Recognition of a SWIM zinc finger protein by a designed minibinder

The target, a SWIM zinc finger family protein from Chloroflexota: MKPTDIKRLQKRSRVMRVTRVTPTTLVVYSRSNPQLQHIVTIEWDRRAGIRARCTCPWAQHGGAACSHVLAALNFLAAEKHRTISFWLNVDDARRQKHRVLTLRAGDGDVFITSRPADEEKAS

The starting binder, 75 residues long: SSEEEEERLEREFREFLRRAKEEFRRRGLGRSDLHSFMFEVVDEFAEEVGGVDEDDLMERAQDYYYDIMYNIVMS

In silico complex, binder last:
Amino acid sequence: MKPTDIKRLQKRSRVMRVTRVTPTTLVVYSRSNPQLQHIVTIEWDRRAGIRARCTCPWAQHGGAACSHVLAALNFLAAEKHRTISFWLNVDDARRQKHRVLTLRAGDGDVFITSRPADEEKAS
Amino acid sequence: SSEEEEERLEREFREFLRRAKEEFRRRGLGRSDLHSFMFEVVDEFAEEVGGVDEDDLMERAQDYYYDIMYNIVMS
């Protein structure tokens, strides 16, 4: 996966509809086919960071960083009034000068930076 | 109609995938390379046919076409 690929998935993930079922299980709706729903499960691991599962074909074949997982993480961050961005290169993530979390993926990790959402809209 | 256009697009994509399988094997790629290769395939296909939103096609690939792509390329 190229750096431009993760940014394309990030862009798409920000417009996907998400509903939360439990604190760790979310439903993500396809934009291109609204009749499709994907179940995302997020697991926090102090040592390894974040692990995720998705019911989509991409994830079933070993990809952990599908747009559905990214959308679920966006939703969880928004509940805490934060905006997140995704990076394939840890140095690019570190240059953002924010805390870096790691999404553990099958064929490669994805790095996450988090920043406060718009202060005027946070309360 | 948009249904006819989508059916045509899927047929063309399946034909494109058969050529992509040959390239996948020629490059000596394995299962661990498949996700990266599929991004390349979707981008190349979108450029070849024209008139298709690359981001929308990538989402469709993650939602549905990835099973088709996997079965054709890995068969």

The target site combines a basic helical face (R8, K11, R12), a nonpolar patch (M1, L9, P57, W58) bordered by H61, and a polar cluster (S30, S32, H38, H68). The binder meets it mainly with helices 2, 3 and 4. All structures and outcomes here are model predictions, untested by experiment. Each candidate is made from, and compared with, the best design so far, called the reference.

Candidate 1. In the variant with D to E at position 63 and Y to R at position 64, the predicted bond with the target is stronger than in the reference. On helix 3, the longer E63 keeps hydrogen bonds to target S30 and H38 and exchanges H68 for S32. In the adjoining loop, R64 gives up the tyrosine's contacts with target N33 and L36. Extra reach may suit the acid, but neither change is tested alone. Both are carried forward.

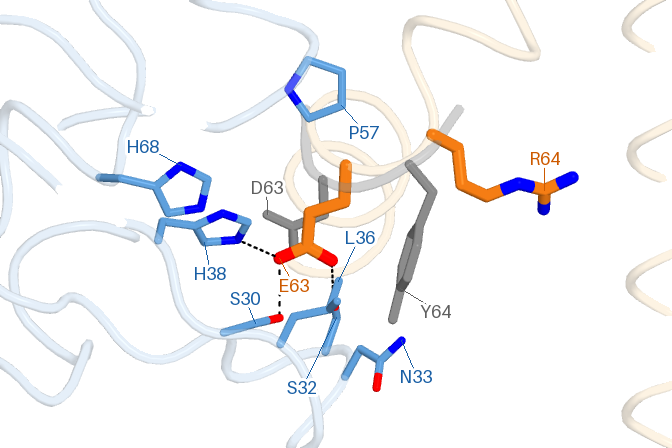
D to E at 63 and Y to R at 64 near target S30, N33 and H38, with old side chains gray, new ones orange and target residues blue. Dashes in these pictures mark polar contacts in a single prediction; only those that persist from model to model count as bonds in the text.

Candidate 2. With E to Q at position 63 on the binder, predicted affinity falls far below that of the reference. E63 hydrogen-bonds to target S30, S32 and H38, whereas the variant cannot be placed reliably on the target. Glutamine has nearly the same shape, which suggests that this serine and histidine cluster prefers a charged acceptor.

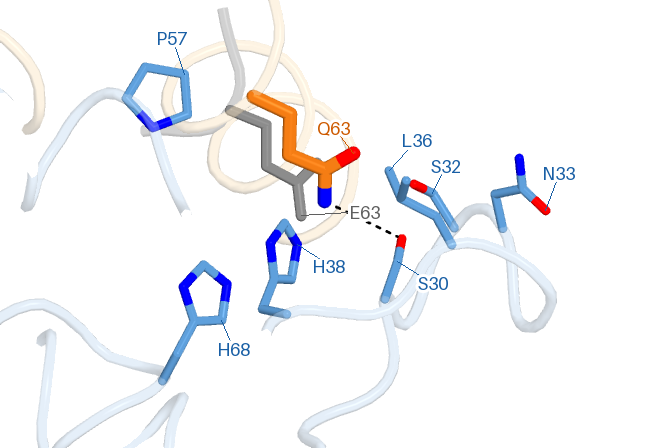
E to Q at 63, beside target S30, S32 and H38.

Candidate 3. Should E to R at position 54 and E to N at position 63 be made, recognition of the target is expected to deteriorate. Position 54, on helix 3, only grazes target R8 either way. N63 keeps the glutamate's hydrogen-bond partners and adds target H68, while binder S36 and Y65 lose contacts. Losing the charge at 63, or placing a positive one near R8, may outweigh the added bond.

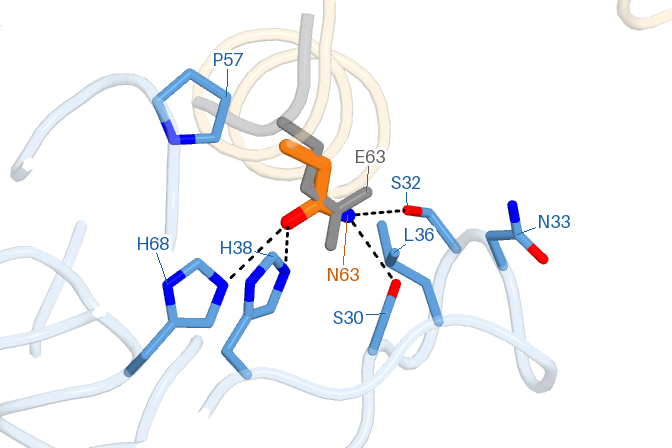
E to N at 63, among target S30, S32, H38 and H68.

Candidate 4. Put simply, Q to V at position 62 is predicted to make this binder stick much less tightly. From helix 3, Q62 lies against target W58 and C66 and hydrogen-bonds to both the side chain and backbone of S67. The variant has no dependable bound arrangement, plausibly because short, branched valine lacks both the reach and the amide.

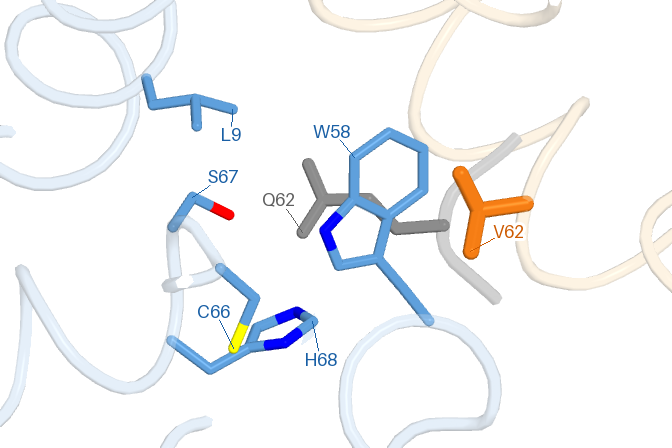
Q to V at 62, overlaid on the reference pose near target W58, C66 and S67.

Candidate 5. In the variant with E to Y at position 59 and Q to E at position 62, modelled binding is weaker than in the reference. E59, on helix 3, forms a salt bridge with target R12 and hydrogen bonds along S30 to S32. The variant's placement is uncertain. Tyrosine cannot keep the salt bridge, and glutamate at 62 lacks the amide's donor group, so either could be responsible.

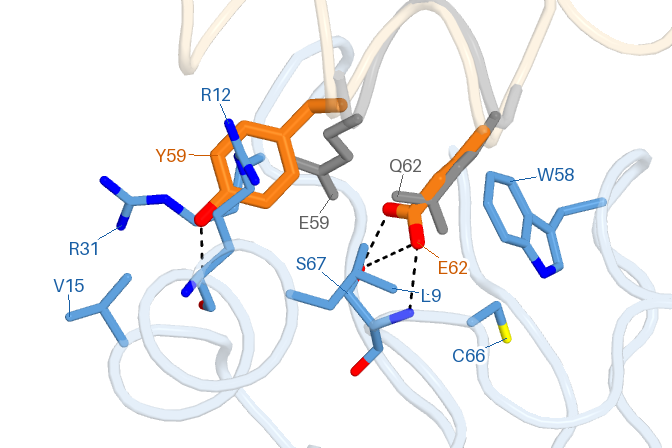
E to Y at 59 and Q to E at 62, with target R12, R31, W58 and S67.

Candidate 6. With M to A at position 38 and M to L at position 58, computed affinity rises greatly relative to the reference. A38, on helix 2, still touches target W58. On helix 3, L58 keeps the methionine's contact with target R8 but trades target W58 for L9. Binder E59 gains packing against target M16 and R31, and E63 a hydrogen bond to H68, although binder Y65 loses its contacts. More compact side chains may let the helices seat better, but the credit belongs to the pair. Both enter the reference.

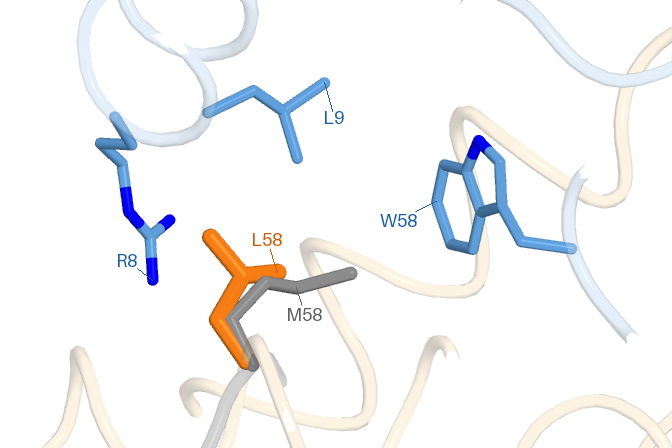
M to L at 58, beside target R8, L9 and W58.

Candidate 7. Should D to L at position 43 and E to R at position 63 be made, predicted recognition deteriorates sharply. D43, on helix 2, pairs with target R8, and E63 now bonds to target S30, H38 and H68. No convincing complex emerges. Leucine cannot form the salt bridge, and arginine probably suits the polar cluster in neither size nor charge.

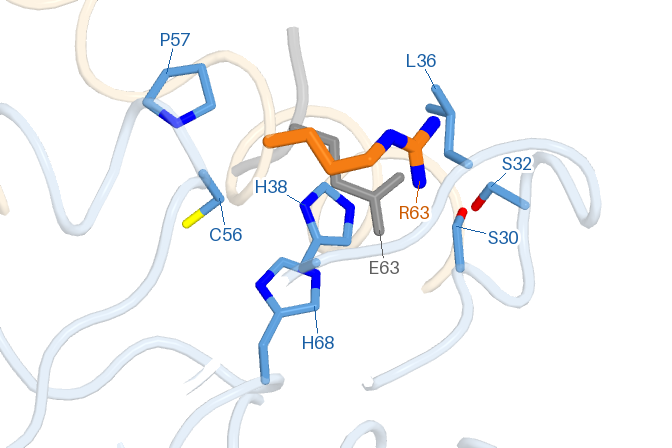
E to R at 63, overlaid on the reference pose near target S30, H38 and H68.

Candidate 8. The change of E to R at position 12 makes the binder stick much less tightly in the prediction. This helix 1 position has no lasting contact with the target before or after, and the only difference elsewhere is added packing of binder Q62 against target C66. The contacts do not explain the loss.

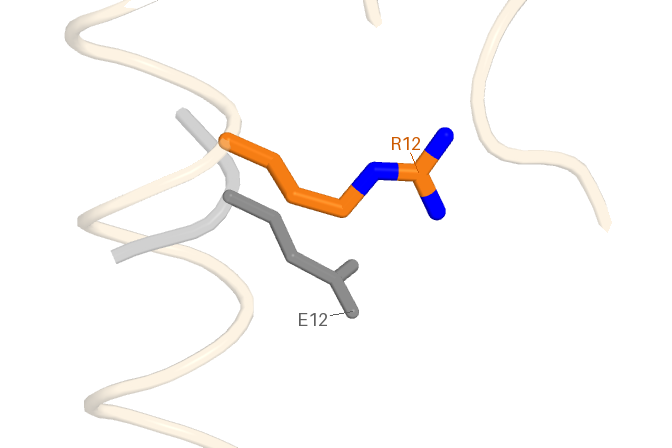
E to R at binder position 12, with no target residue close enough to draw.

Candidate 9. In the variant with F to Y at position 39 and D to E at position 55, the predicted bond is far weaker than in the reference. F39, on helix 2, nestles among target M1, D5, L9 and W58, while D55, on helix 3, pairs with target K11. Both changes are conservative, yet the binding mode becomes uncertain. The pocket may not accept a hydroxyl, or the longer acid may misalign the salt bridge.

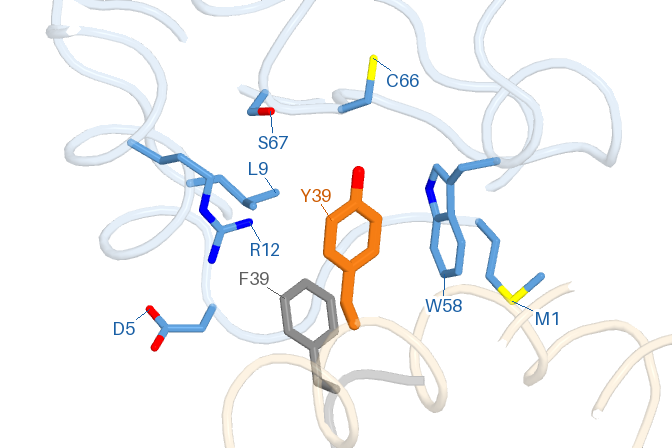
F to Y at 39, among target M1, D5, L9 and W58.

Candidate 10. With R to Y at position 60, predicted affinity drops steeply relative to the reference. R60, on helix 3, rests against target S32, and the variant has no reliable placement. A rigid ring may fit beside this loop less easily than a flexible chain, though so modest a contact hardly explains so large an effect.

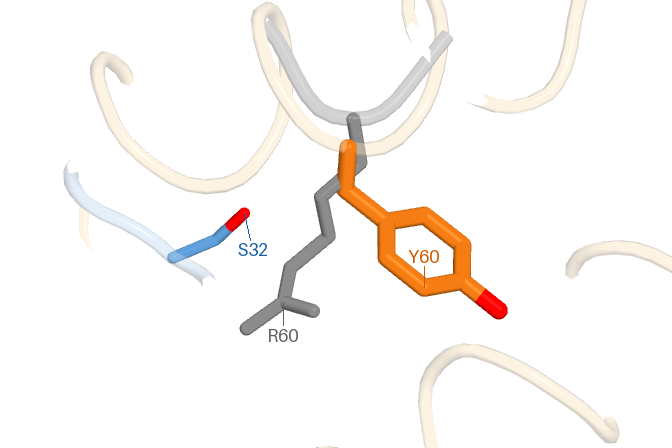
R to Y at 60, next to target S32.

Candidate 11. Should E to R at position 63 and D to N at position 67 be made, recognition is expected to deteriorate severely. D67, on helix 4, touches target P57 and hydrogen-bonds to H61, while E63 engages target S30, H38 and H68. The bound geometry is left unresolved. Both changes remove an acid facing histidine, and candidate 2 suggests that the loss at 63 could suffice.

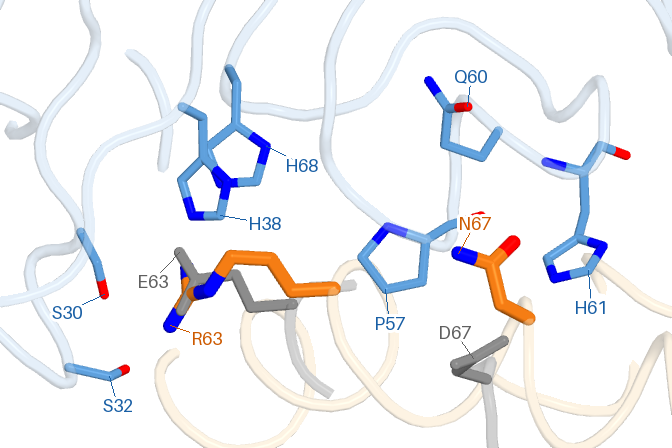
E to R at 63 and D to N at 67, overlaid on the reference pose near target H38, H61 and H68.

Candidate 12. Put simply, F to E at position 39 and L to D at position 58 are predicted to loosen the binder's hold greatly. Binder F39 and L58 both cover target L9, and F39 also meets M1 and W58. The variant finds no clear seat. Despite the basic residues nearby, burying carboxylates on this nonpolar patch probably costs too much in lost hydration.

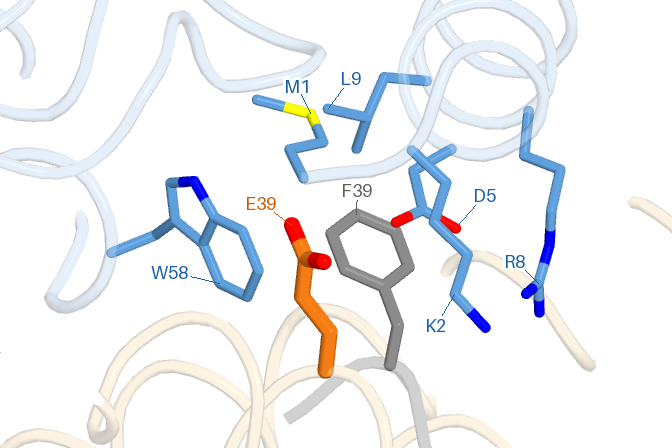
F to E at 39, overlaid on the reference pose near target M1, L9 and W58.

Candidate 13. In the variant with H to N at position 35 and E to L at position 54, computed binding is much weaker than in the reference. H35, on helix 2, lies against target W58 and H61 and hydrogen-bonds to the backbone of W58 and G63. Binder E54 has no persistent partner. The variant's contacts cannot be assigned; loss of the histidine ring seems the likelier cause, but is not isolated.

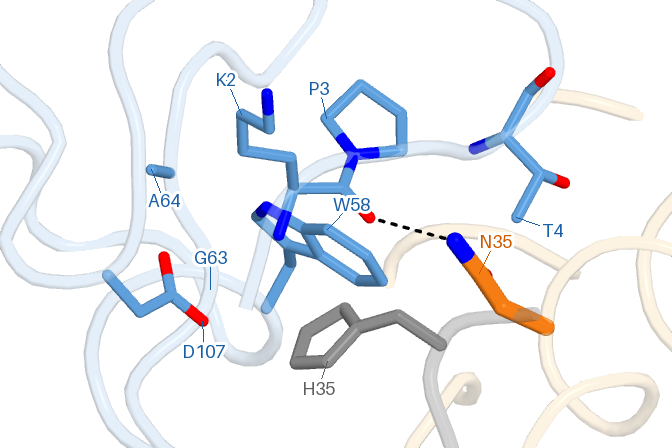
H to N at 35, near target W58, G63 and A64.

Candidate 14. With D to P at position 55 and E to P at position 63, predicted affinity decreases greatly. The acids that engage target K11 and the polar cluster are both removed, and no trustworthy complex results. Proline also lacks a backbone amide hydrogen, so helix 3 itself may be distorted.

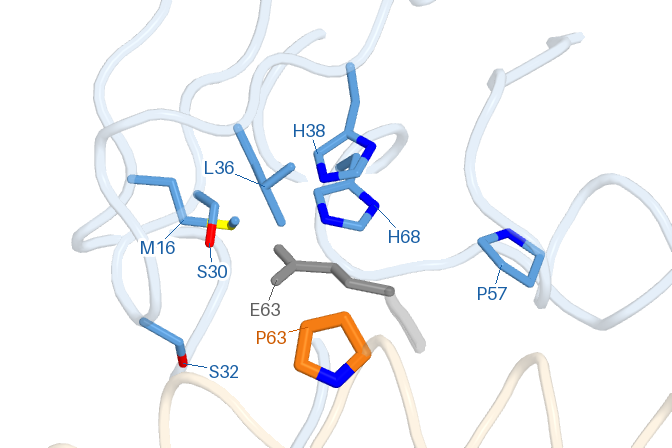
E to P at 63, overlaid on the reference pose near target S30, H38 and H68.

Candidate 15. Should Q to M at position 62 and E to D at position 63 be made, modelled recognition deteriorates sharply. M62 fits against target L9, W58 and C66 but loses the glutamine's hydrogen bonds to S67 and W58. D63 retains bonds to target S30, H38 and H68. Together with candidate 4, this suggests that nonpolar packing cannot replace the polar bonds at 62, although the shorter acid may contribute.

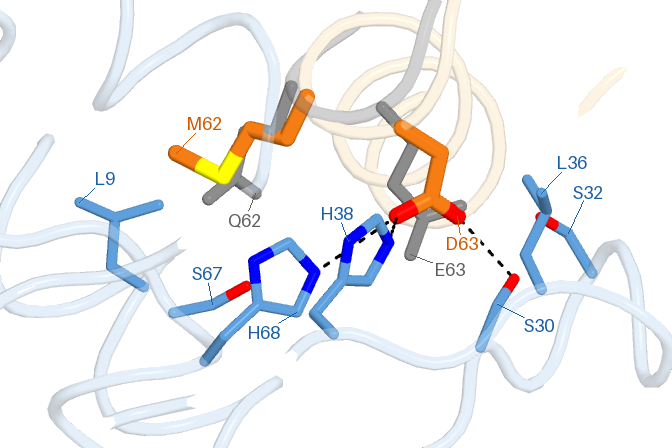
Q to M at 62 and E to D at 63, with target L9, H38, S67 and H68.

Candidate 16. On its own, H to P at position 35 is predicted to make the binder stick far less tightly. Proline cannot reproduce the histidine's hydrogen bonds to the target backbone at W58 and G63, and the variant lacks a well-defined position. Disturbance of helix 2 may add to the loss.

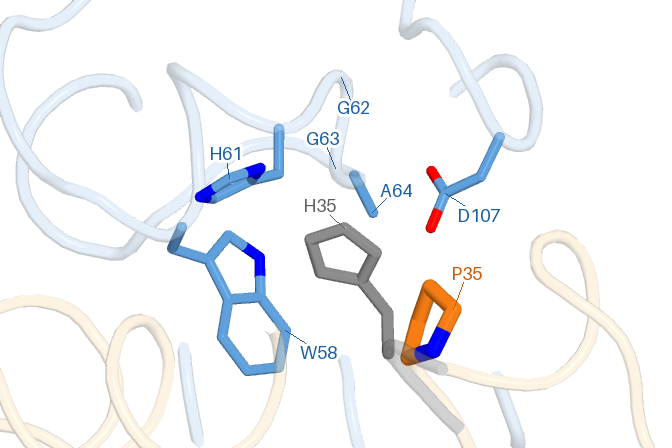
H to P at 35, overlaid on the reference pose near target W58, H61 and G63.

Candidate 17. In the variant with E to Y at position 59, the predicted bond is far weaker than in the reference. E59 links target R12 with S30, S32 and the backbone of R31 and S32. With tyrosine, the complex is no longer modelled reliably. Unlike candidate 5, this isolates the change, and implies that a bulky neutral ring cannot stand in for the carboxylate.

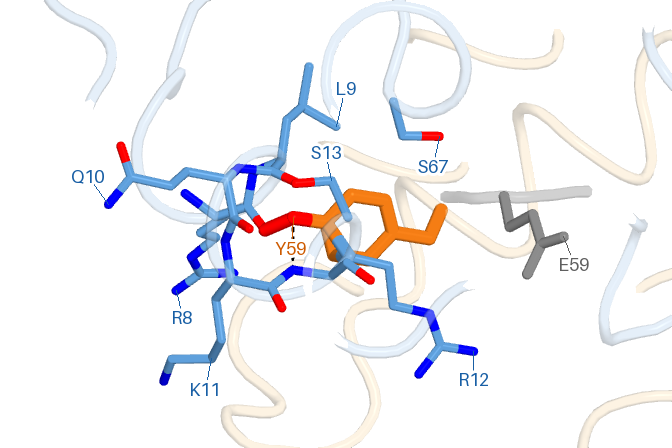
E to Y at 59, with target R8, L9 and R12.

Candidate 18. With Y to F at position 66, predicted affinity increases relative to the reference. On helix 4, either ring lies against target P57, W58 and H61. Binder H35, Q62 and E63 gain packing with target G62, C66 and S30, respectively. The hydroxyl has no evident hydrogen-bond partner on the target, so removing it may allow a closer fit. The change is kept.

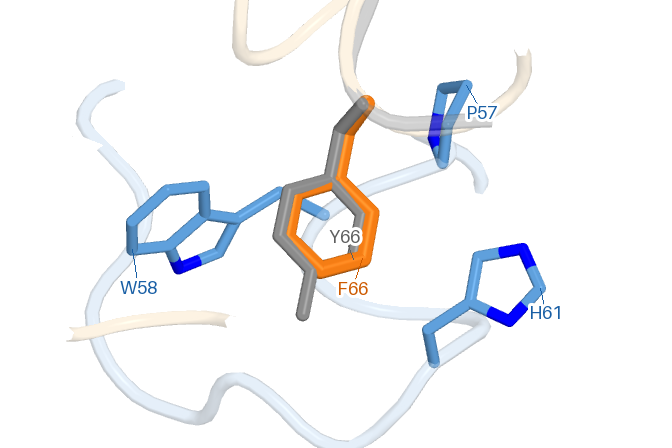
Y to F at 66, against target P57, W58 and H61.

Candidate 19. Should E to R at position 10 be made, recognition is expected to continue essentially unaltered. Neither residue at this helix 1 position holds a target contact, though binder Q62 loses its packing against target C66. The contrast with candidate 8 argues against net charge alone explaining that result. The reference stands.

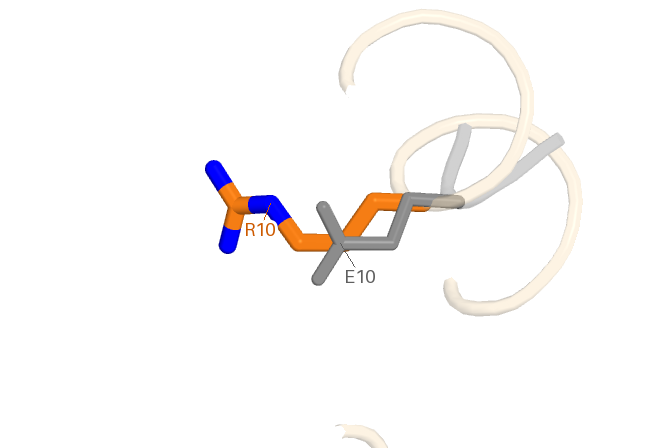
E to R at binder position 10, with no target residue close enough to draw.

The best design is candidate 18, predicted to bind far better than the start and carrying A38, L58, E63, R64 and F66: SSEEEEERLEREFREFLRRAKEEFRRRGLGRSDLHSFAFEVVDEFAEEVGGVDEDDLLERAQERYFDIMYNIVMS

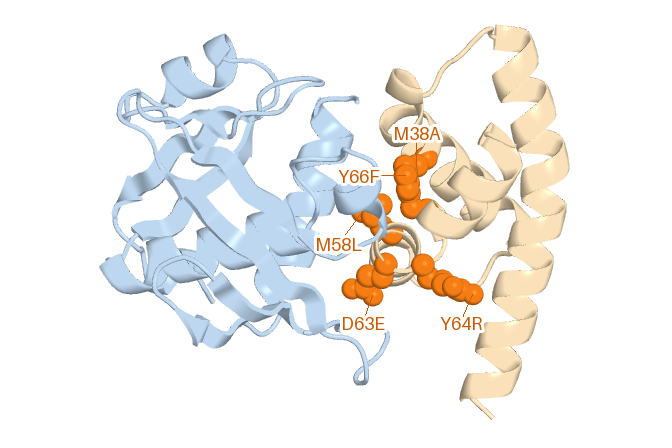
The final complex, with the target pale blue, the binder pale orange and side chains that differ from the start as orange spheres.

The predictions favor a binder that covers the target's nonpolar patch with plain hydrophobic side chains: phenylalanine at 39 and 66, and leucine at 58 together with alanine at 38. Around these, they favor specific polar anchors: histidine at 35 for the target backbone at W58 and G63, glutamate at 59 for target R12 and the S30 to S32 loop, glutamine at 62 for target S67, and an acid at 63, glutamate in the best design, for target S30, H38 and H68. Binder D43, D55 and D56 complement the basic helix and D67 meets target H61, though none is tested alone.

The predictions disfavor a neutral or positive residue at 63, a nonpolar one at 62, tyrosine at 59 or 60, acids on the nonpolar patch and proline in the contacting helices. They also disfavor arginine at binder position 12, even though it makes no lasting contact with the target.